# Shaping a minibinder against a DUF3868 protein

The target is a DUF3868 domain-containing protein from Prevotellaceae.

Target sequence: MKKLNRYFALLLLAVLTATVATAKSKVSTIYAFGFAASFNDSTVYFSDIQEIPNAYLDAKSNFLLSRENYSYQLRDYLNEKGQSNRTCVIIYAPERKDVEKKFVTLRKKYTSSKKGNKPFEVKYLPSNEFRFKTIVPYEVEAERSSEETQGADATPQQ

Starting minibinder: QFIEEFMEDIDELFEDFEDYPPKPIEDGNKYRIKFKSGGEVYYLDIDVDELIVKFYNGKNKLLEKDKFKNEEELKQFALAIVLNFHPDEYED

Folding the sequences together gives this model.
């Protein structure tokens, strides 16, 4: 009975640990492209559709975490190329076919409509010139730091 | 003005989106747009005067809030949210 009580206590501890460590995010490969536009002209930029490995998503909604930081990557790239003052966004989906559909839909808007009397000029950024890099969200870093502290990475002091 | 142009852009991109037309919220130039994606409800709140977007899930959890420099940036960001989360034709 004492041996069974020990195993039962270990099982209870494992269950409690699992429930406390419930993940708010999940890691997945996503497919994405970048889009950039400016109020000051009729030029828009599309990156190629890319894989982003190990992206962090909200576990329930599949909402991409740190979307703004991905957008900053495109903005910073375009700034380096002399194309400043652009609104940059990332468009993504868990499956390639879905992001391909978003790409075609958005491009159709800019190839079939005008900004005032001037048609949009659509430019492309190939993957060998610009690629998104995976962002690790602050919330994930904070969670890992807390778990490392609890997991005896450091001896408790006091 | 802003909301009319935004909804024209939405109608061009999404034929079904007009099932959830924008609803004015509070006084001023503020709108809520409801849409569904993957069986979940989302709310996109646009404050045109303050140039703020707030994006919520159906349980009113704030998912994203940003402020922009001008109406063009506001529109582009709002469009990107809809593109990322509106159900495509695979859901029906």
């Amino acid at each position: 009975m004492k041996k069974l009580n020990r195993y039962f206590a270990l099982l209870l501890l494992a269950v409690l640990t699992a429930t406390v460590a419930t993940a708010k995010s999940k890691v997945s490969t996503i497919y994405a492209f970048g889009f950039a536009a400016s109020f000051n002209d009729s030029t828009v930029y599309f990156s190629d559709i890319q894989e982003i490995p190990n992206a962090y998503l909200d576990a329930k909604s599949n909402f991409l975490l740190s979307r703004e930081n991905y957008s900053y990557q495109l903005r910073d790239y375009l700034n380096e190329k002399g194309q400043s003052n652009r609104t940059c966004v990332i468009i993504y989906a868990p499956e390639r076919k879905d992001v391909e559909k978003k790409f075609v839909t958005l491009r159709k808007k800019y190839t079939s409509s005008k900004k005032g009397n001037k048609p949009f000029e659509v430019k492309y950024l190939p993957s060998n010139e610009f690629r998104f890099k995976t962002i690790v969200p602050y919330e994930v870093e904070a969670e890992r730091s807390s778990e490392e502290t609890q997991g005896a990475d450091a001896t408790p002091q006091q | 003005q802003f909301i009319e142009e935004f909804m024209e852009d939405i109608d061009e991109l999404f034929e079904d989106f007009e099932d959830y037309p924008p609803k004015p919220i509070e006084d001023g130039n503020k709108y809520r747009i409801k849409f569904k994606s993957g069986g979940e409800v989302y709310y996109l709140d646009i404050d045109v005067d303050e140039l703020i977007v707030k994006f919520y899930n159906g349980k009113n959890k704030l998912l994203e809030k940003d402020k922009f420099k001008n109406e063009e940036e506001l529109k582009q960001f709002a469009l990107a949210i809809v593109l990322n989360f509106h159900p495509d034709e695979y859901e029906d």

All structures and binding outcomes here are computed predictions, not measurements.

## The binder's helices

The first variant is Leu83Val, in the binder's second helix, and predicted affinity holds steady. Leucine rests against the target's Ile91 and Leu106, while its backbone hydrogen-bonds to Lys102. The shorter valine loses Leu106 and that bond but still touches Ile91 and Lys102. New polar contacts elsewhere may compensate. The starting design remains the baseline.

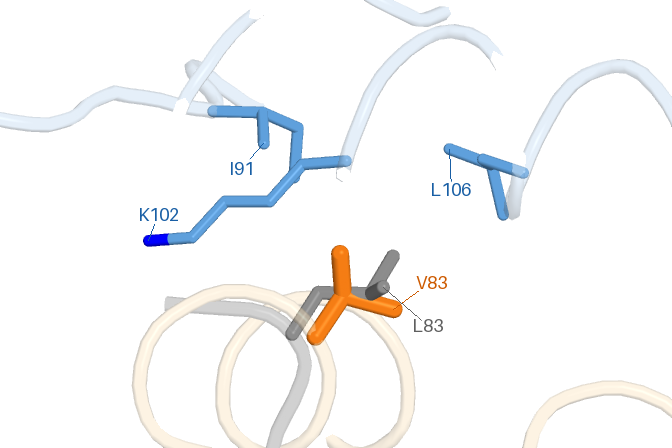
Leu83Val beside target Ile91, Lys102 and Leu106, with the old side chain gray, the new one orange and target residues blue. The close-ups each come from a single predicted structure, whose polar contacts are dashed; the discussion ignores those that don't recur across predictions.

With Asp9Ser, Tyr42Trp and Glu72Gly together, predicted affinity falls. In the baseline, Asp9 in the binder's first helix forms a salt bridge with target Lys109, Tyr42 on its third strand grazes target Ser61, and Glu72 in its second helix lies against target Phe39. The variant cannot be placed reliably on the target, so its contacts are unknown. Losing a charge pair or putting flexible glycine in a helix could each hurt. All three are dropped.

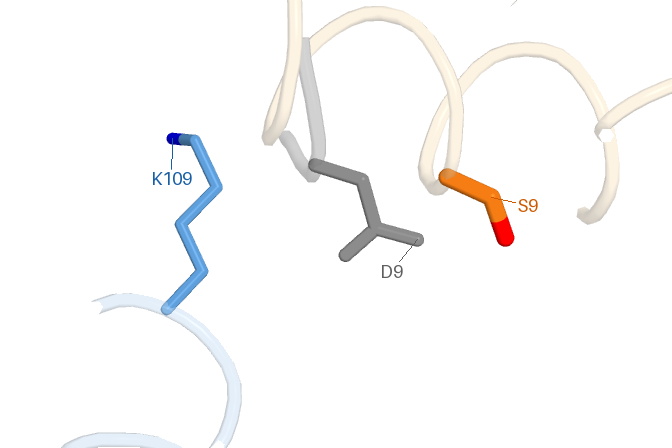
Asp9Ser, shown with target Lys109.

Gln76Phe, in the second helix, raises predicted affinity. Glutamine touches the target's Ala37 and Thr87 and hydrogen-bonds to its Tyr110. Phenylalanine gives up the bond, keeps the other contacts and adds target Phe35, Ala36 and Val89. This patch is mostly nonpolar, so covering it with a ring is probably worth more than the hydrogen bond. The variant becomes the baseline.

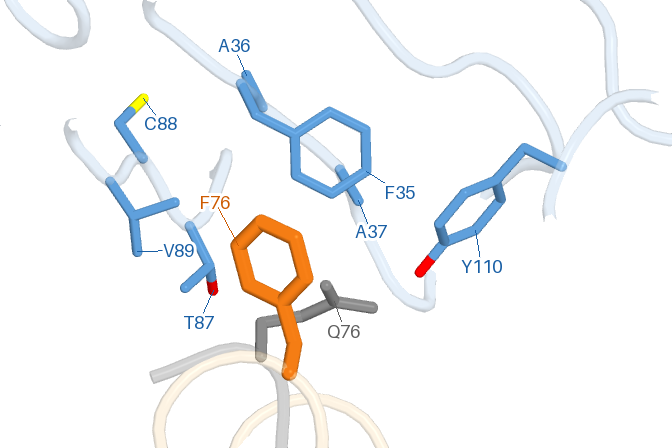
Gln76Phe among target Phe35, Ala36, Ala37, Thr87, Val89 and Tyr110.

Next come Phe17Ala and Ile81Ser, and predicted affinity rises. Binder position 17, in a loop, has no lasting target contact in either form. In the second helix, Ile81 brushes target Arg67, which serine does not do here. Elsewhere, binder Ser37 gains a hydrogen bond to the backbone of target Ser61, and binder Leu83 settles against target Lys102. The mutated residues' own contacts do not explain the gain, which may be indirect. Both mutations carry forward.

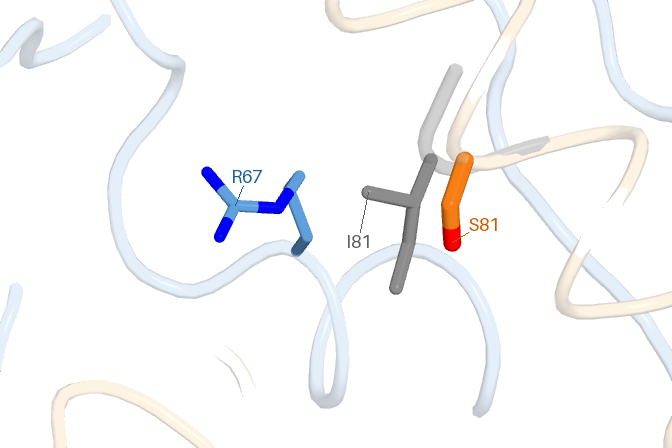
Ile81Ser near target Arg67.

Combining Leu13Gln, Lys69Arg and Leu83Phe lowers predicted affinity. Leu13 in the first helix lies against the target's Thr105 and Leu106, whereas polar glutamine only skims Thr105 and Lys109. Binder Phe83 keeps target Ile91 and Lys102 and adds Thr105, but loses the backbone hydrogen bond. Loop position 69 stays off the target. The binder shifts, and its Asp9 parts from target Lys109. Added polarity or bulk may disturb the fit against this target helix, and the baseline stands.

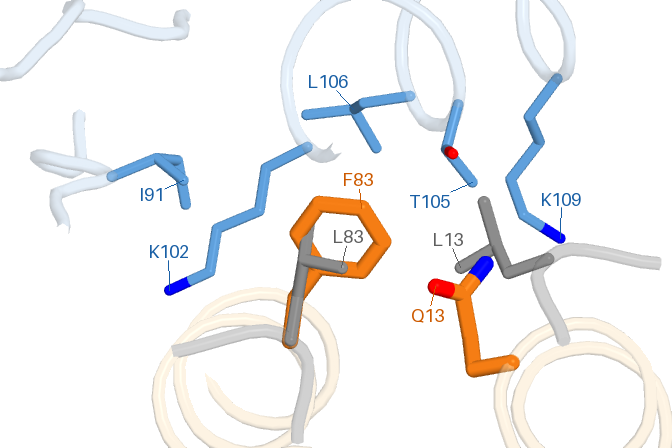
Leu83Phe and Leu13Gln with target Ile91, Lys102, Thr105, Leu106 and Lys109.

Glu12Leu, in the first helix, leaves predicted affinity about the same. Glutamate hardly reaches target Lys109, while leucine leans on it and the binder shifts. Leucine can cover a lysine's carbon chain but cannot complement its charge, so the trade may be even. It is not kept.

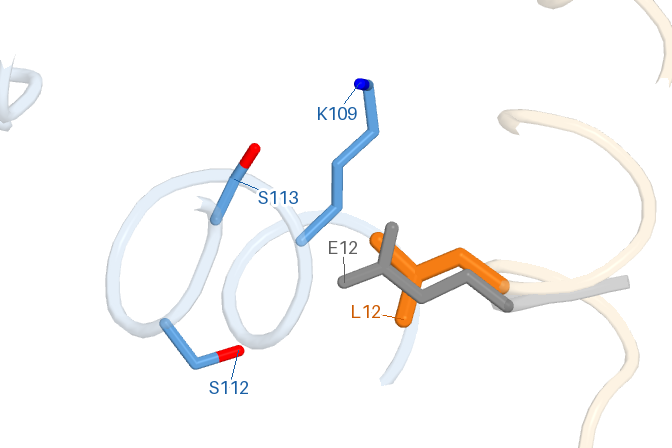
Glu12Leu beside target Lys109, Ser112 and Ser113.

## The second helix, the sheet and the tail

For Lys61Arg, Glu73Asp and Asn84Gln, predicted affinity goes up. In a binder loop, Arg61 just reaches target Glu139, where lysine had no steady partner. In the second helix, Asp73 still touches target Thr87, but hydrogen-bonds to the backbone of target Phe39 instead of to that threonine. Binder Gln84 keeps asparagine's bond to the backbone of target Tyr92, loses target Ile90 and Ile91, and bonds through its own backbone to target Lys102.

The binder also shifts, bringing its Phe55 against target Arg67 and its Leu63 and Glu64 against target Phe63, which its Ser37 and Tyr42 leave. This reseating may help, though no single mutation can be credited. All three join the baseline.

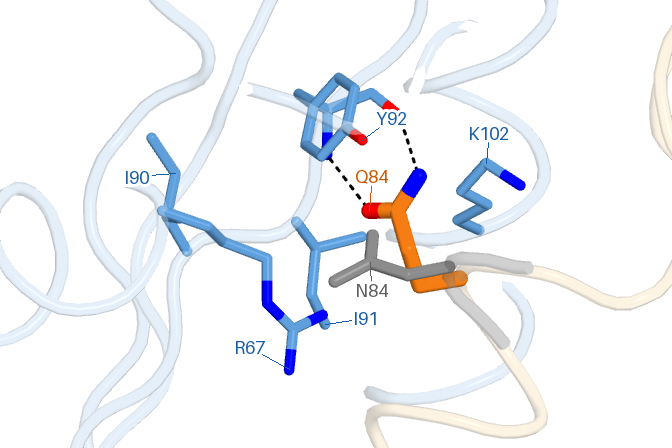
Asn84Gln with target Arg67, Ile90, Ile91, Tyr92 and Lys102.

Glu91Asp makes no real difference to predicted affinity. This position in the binder's tail has no persistent target contact with either side chain, and the charge is unchanged. The baseline keeps glutamate.

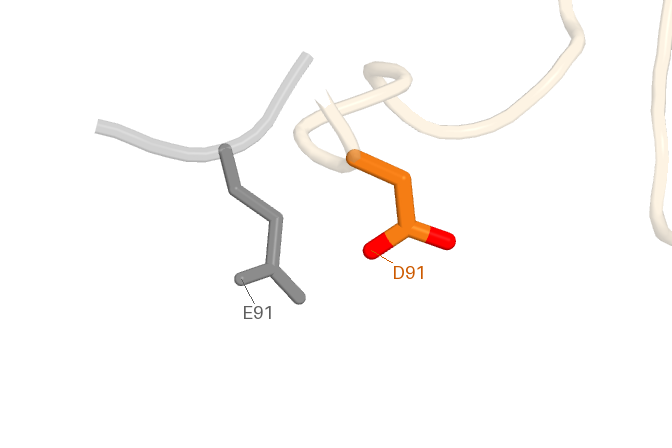
Glu91Asp, with the old binder laid onto the new pose and no target residue near enough to draw.

When Ser37Tyr is paired with Phe77Ser, predicted affinity stays level. On the binder's second strand, Ser37 has no steady contact, while tyrosine meets target Phe63 and hydrogen-bonds to target Tyr92. In the second helix, Phe77 covers target Thr87 and Val89, while serine scarcely reaches Thr87. A ring gained in one place may offset a ring lost in another. Neither mutation is adopted.

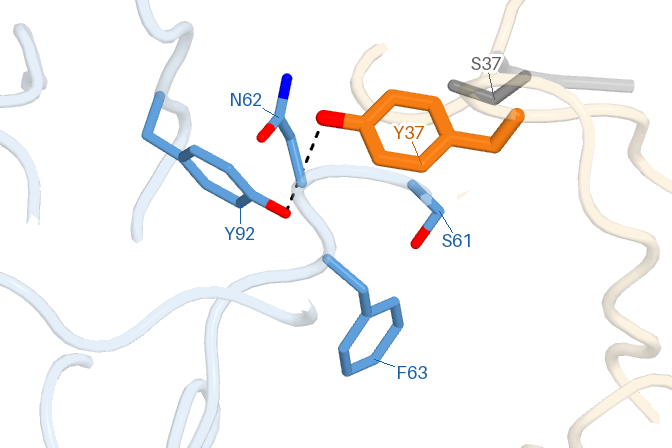
Ser37Tyr near target Ser61, Asn62, Phe63 and Tyr92.

With Glu64Leu and Gln84Arg, predicted affinity falls sharply. In the baseline, Glu64 on the binder's fifth strand touches the target's Phe63, Arg67 and Glu68 and forms a salt bridge with Arg67. Binder Gln84 bonds to the backbone of target Tyr92. No dependable arrangement emerges for the variant, so any explanation is tentative: leucine cannot make the salt bridge, and arginine would bring a long, positive side chain near target Arg67 and Lys102. The pair is discarded.

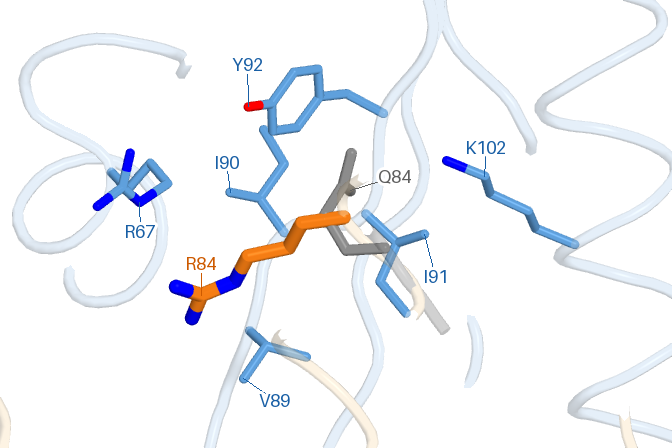
Gln84Arg among target Arg67, Ile91, Tyr92 and Lys102.

## Loops and their neighbors

Gly38Tyr with Leu79Ile lifts predicted affinity. Binder position 38, in a loop, has no steady target contact before or after. In the second helix, Leu79 rests on target Lys109, and isoleucine loses that contact here. The contacts do not account for the improvement, but both mutations enter the baseline.

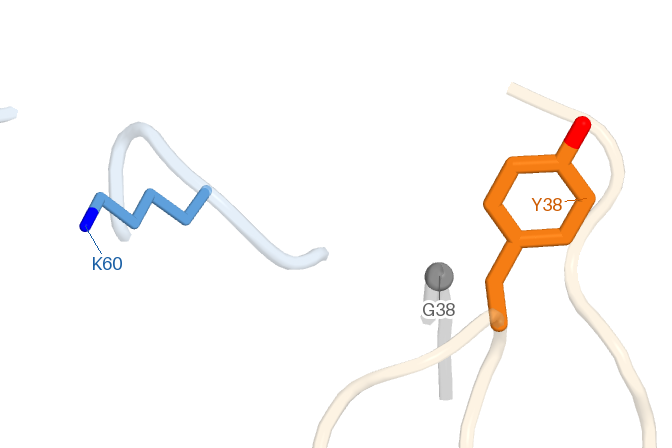
Gly38Tyr, shown with target Lys60.

After Glu40Tyr, on the binder's third strand, predicted affinity is essentially unchanged. Glutamate grazes target Lys60, and tyrosine lies more fully against it. The closer packing may only repay the lost negative charge beside a lysine. The baseline stays as it is.

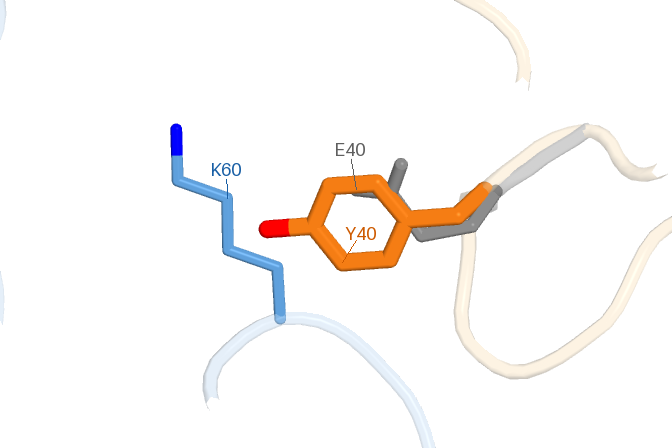
Glu40Tyr beside target Lys60.

The combination of Glu12His, Asn70Val and Phe77Tyr brings a large fall in predicted affinity. Binder Glu12 now forms a salt bridge with target Lys109, which histidine only brushes. In a binder loop, Asn70 touches target Phe39, and valine does not. Binder Tyr77 hydrogen-bonds to target Arg67 instead of covering target Thr87 and Val89, and a salt bridge from binder Asp16 to target Lys108 also disappears. Since the Phe77Ser variant loses similar packing without a fall, the damage here may come from several changes together. None is kept.

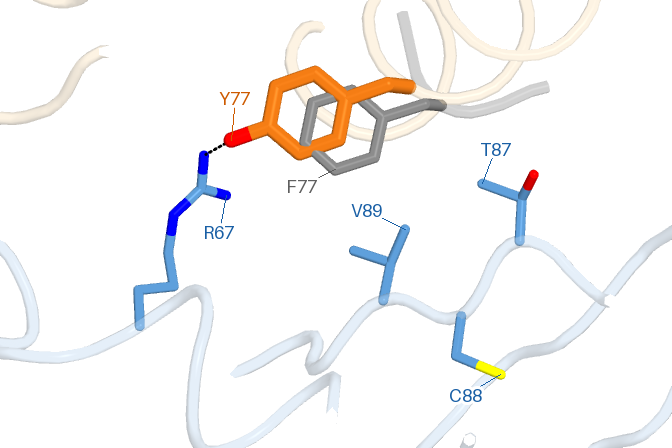
Phe77Tyr with target Arg67, Thr87, Cys88 and Val89.

Gln1Gly and Lys69Ser leave predicted affinity about where it was. The binder's first residue has no steady target contact either way, and serine at loop position 69 gives up only a faint touch on target Asn85. Binder Tyr90 gains a contact with target Lys101, to no evident benefit. The baseline is unchanged.

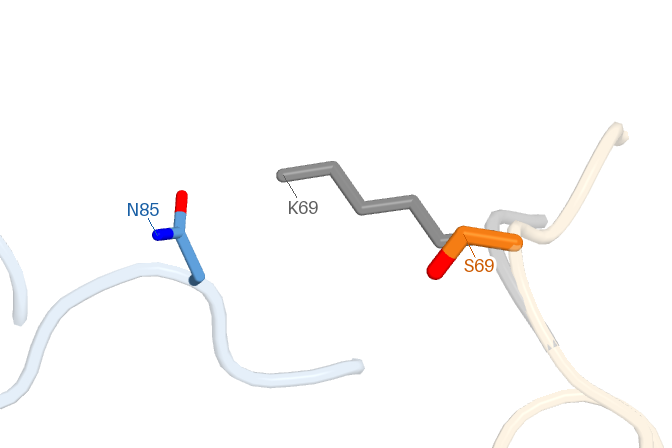
Lys69Ser near target Asn85.

## The sheet facing the target's Phe63 loop

Phe55Asp, on the binder's fourth strand, sends predicted affinity steeply down. Phenylalanine sits against target Phe63 and Arg67, both good partners for a flat aromatic ring. With aspartate, the binder has no reliable placement. This lone mutation isolates the position's importance: a small, charged side chain probably leaves a gap and is costly to bury, even near an arginine. It could also unsettle the binder's own sheet. Phe55 stays.

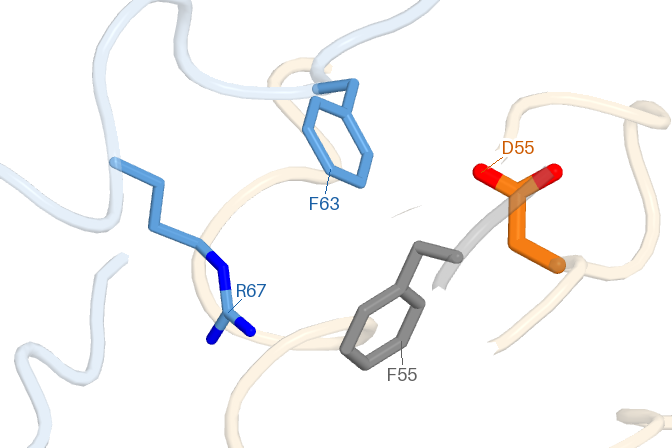
Phe55Asp with target Phe63 and Arg67, the variant laid onto the earlier design's pose.

With Asp9Glu, Glu40Tyr and Lys59Glu, predicted affinity rises. In the first helix, Glu9 preserves the salt bridge to target Lys109, though it no longer packs there. Binder Tyr40 replaces a glancing contact with packing along target Lys60, Ser61 and Asn62 and a hydrogen bond to target Lys26. In a binder loop, Lys59 holds a positive charge close to target Lys60, and glutamate turns that pairing into a salt bridge. Nearby, binder Asn57 and Leu63 gain contacts with target Asp58.

Glu40Tyr alone makes little difference on this same baseline, so the gain seems to need at least one of its companions. The charge reversal is a plausible contributor, perhaps helping the tyrosine settle, but no variant isolates it. All three are kept.

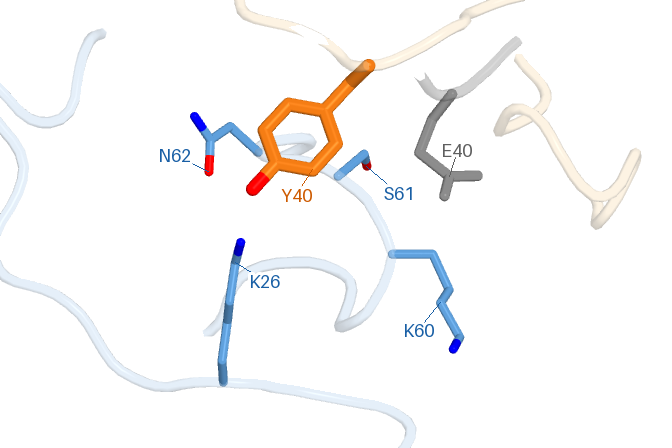
Glu40Tyr among target Lys26, Lys60, Ser61 and Asn62.

## The whole interface

That variant is the best overall, with predicted affinity far above the start. It carries Asp9Glu, Phe17Ala, Gly38Tyr, Glu40Tyr, Lys59Glu, Lys61Arg, Glu73Asp, Gln76Phe, Leu79Ile, Ile81Ser and Asn84Gln, and its interface is modelled with confidence.

Final sequence: QFIEEFMEEIDELFEDAEDYPPKPIEDGNKYRIKFKSYGYVYYLDIDVDELIVKFYNGENRLLEKDKFKNEEDLKFFAIASVLQFHPDEYED

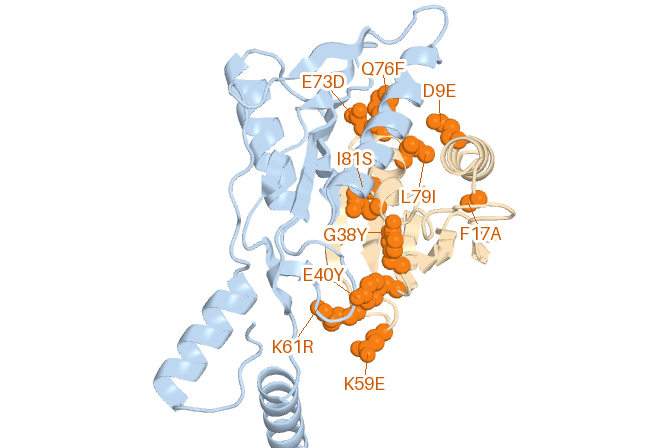
The final complex, with the target pale blue, the binder pale orange and side chains that differ from the start as orange spheres.

The predictions most clearly favor aromatic rings at two binder positions: Phe55 against target Phe63, and Phe76 on the largely nonpolar patch around target Ala37. Binder Phe77, Ala80 and Leu83 extend the packing across target Thr87, Val89 and Ile91, with valine about as good as leucine at 83.

Around this core, the favored design pairs acids with the target's basic residues: binder Glu9 with Lys109, Glu59 with Lys60, Glu64 with Arg67 and Glu72 with Lys115. Its polar Asp73 and Gln84 hydrogen-bond to the target's backbone at Phe39 and Tyr92. Support for these comes from contacts and combined mutations, so it is less certain.

Above all, the predictions argue against aspartate at binder position 55. More tentatively, they disfavor removing the acids at 9, 64 and 72, making 13 polar, putting tyrosine at 77, enlarging 83 or placing arginine at 84. They favor a binder that covers the target's nonpolar patches and meets the surrounding lysines and arginine with opposite charge.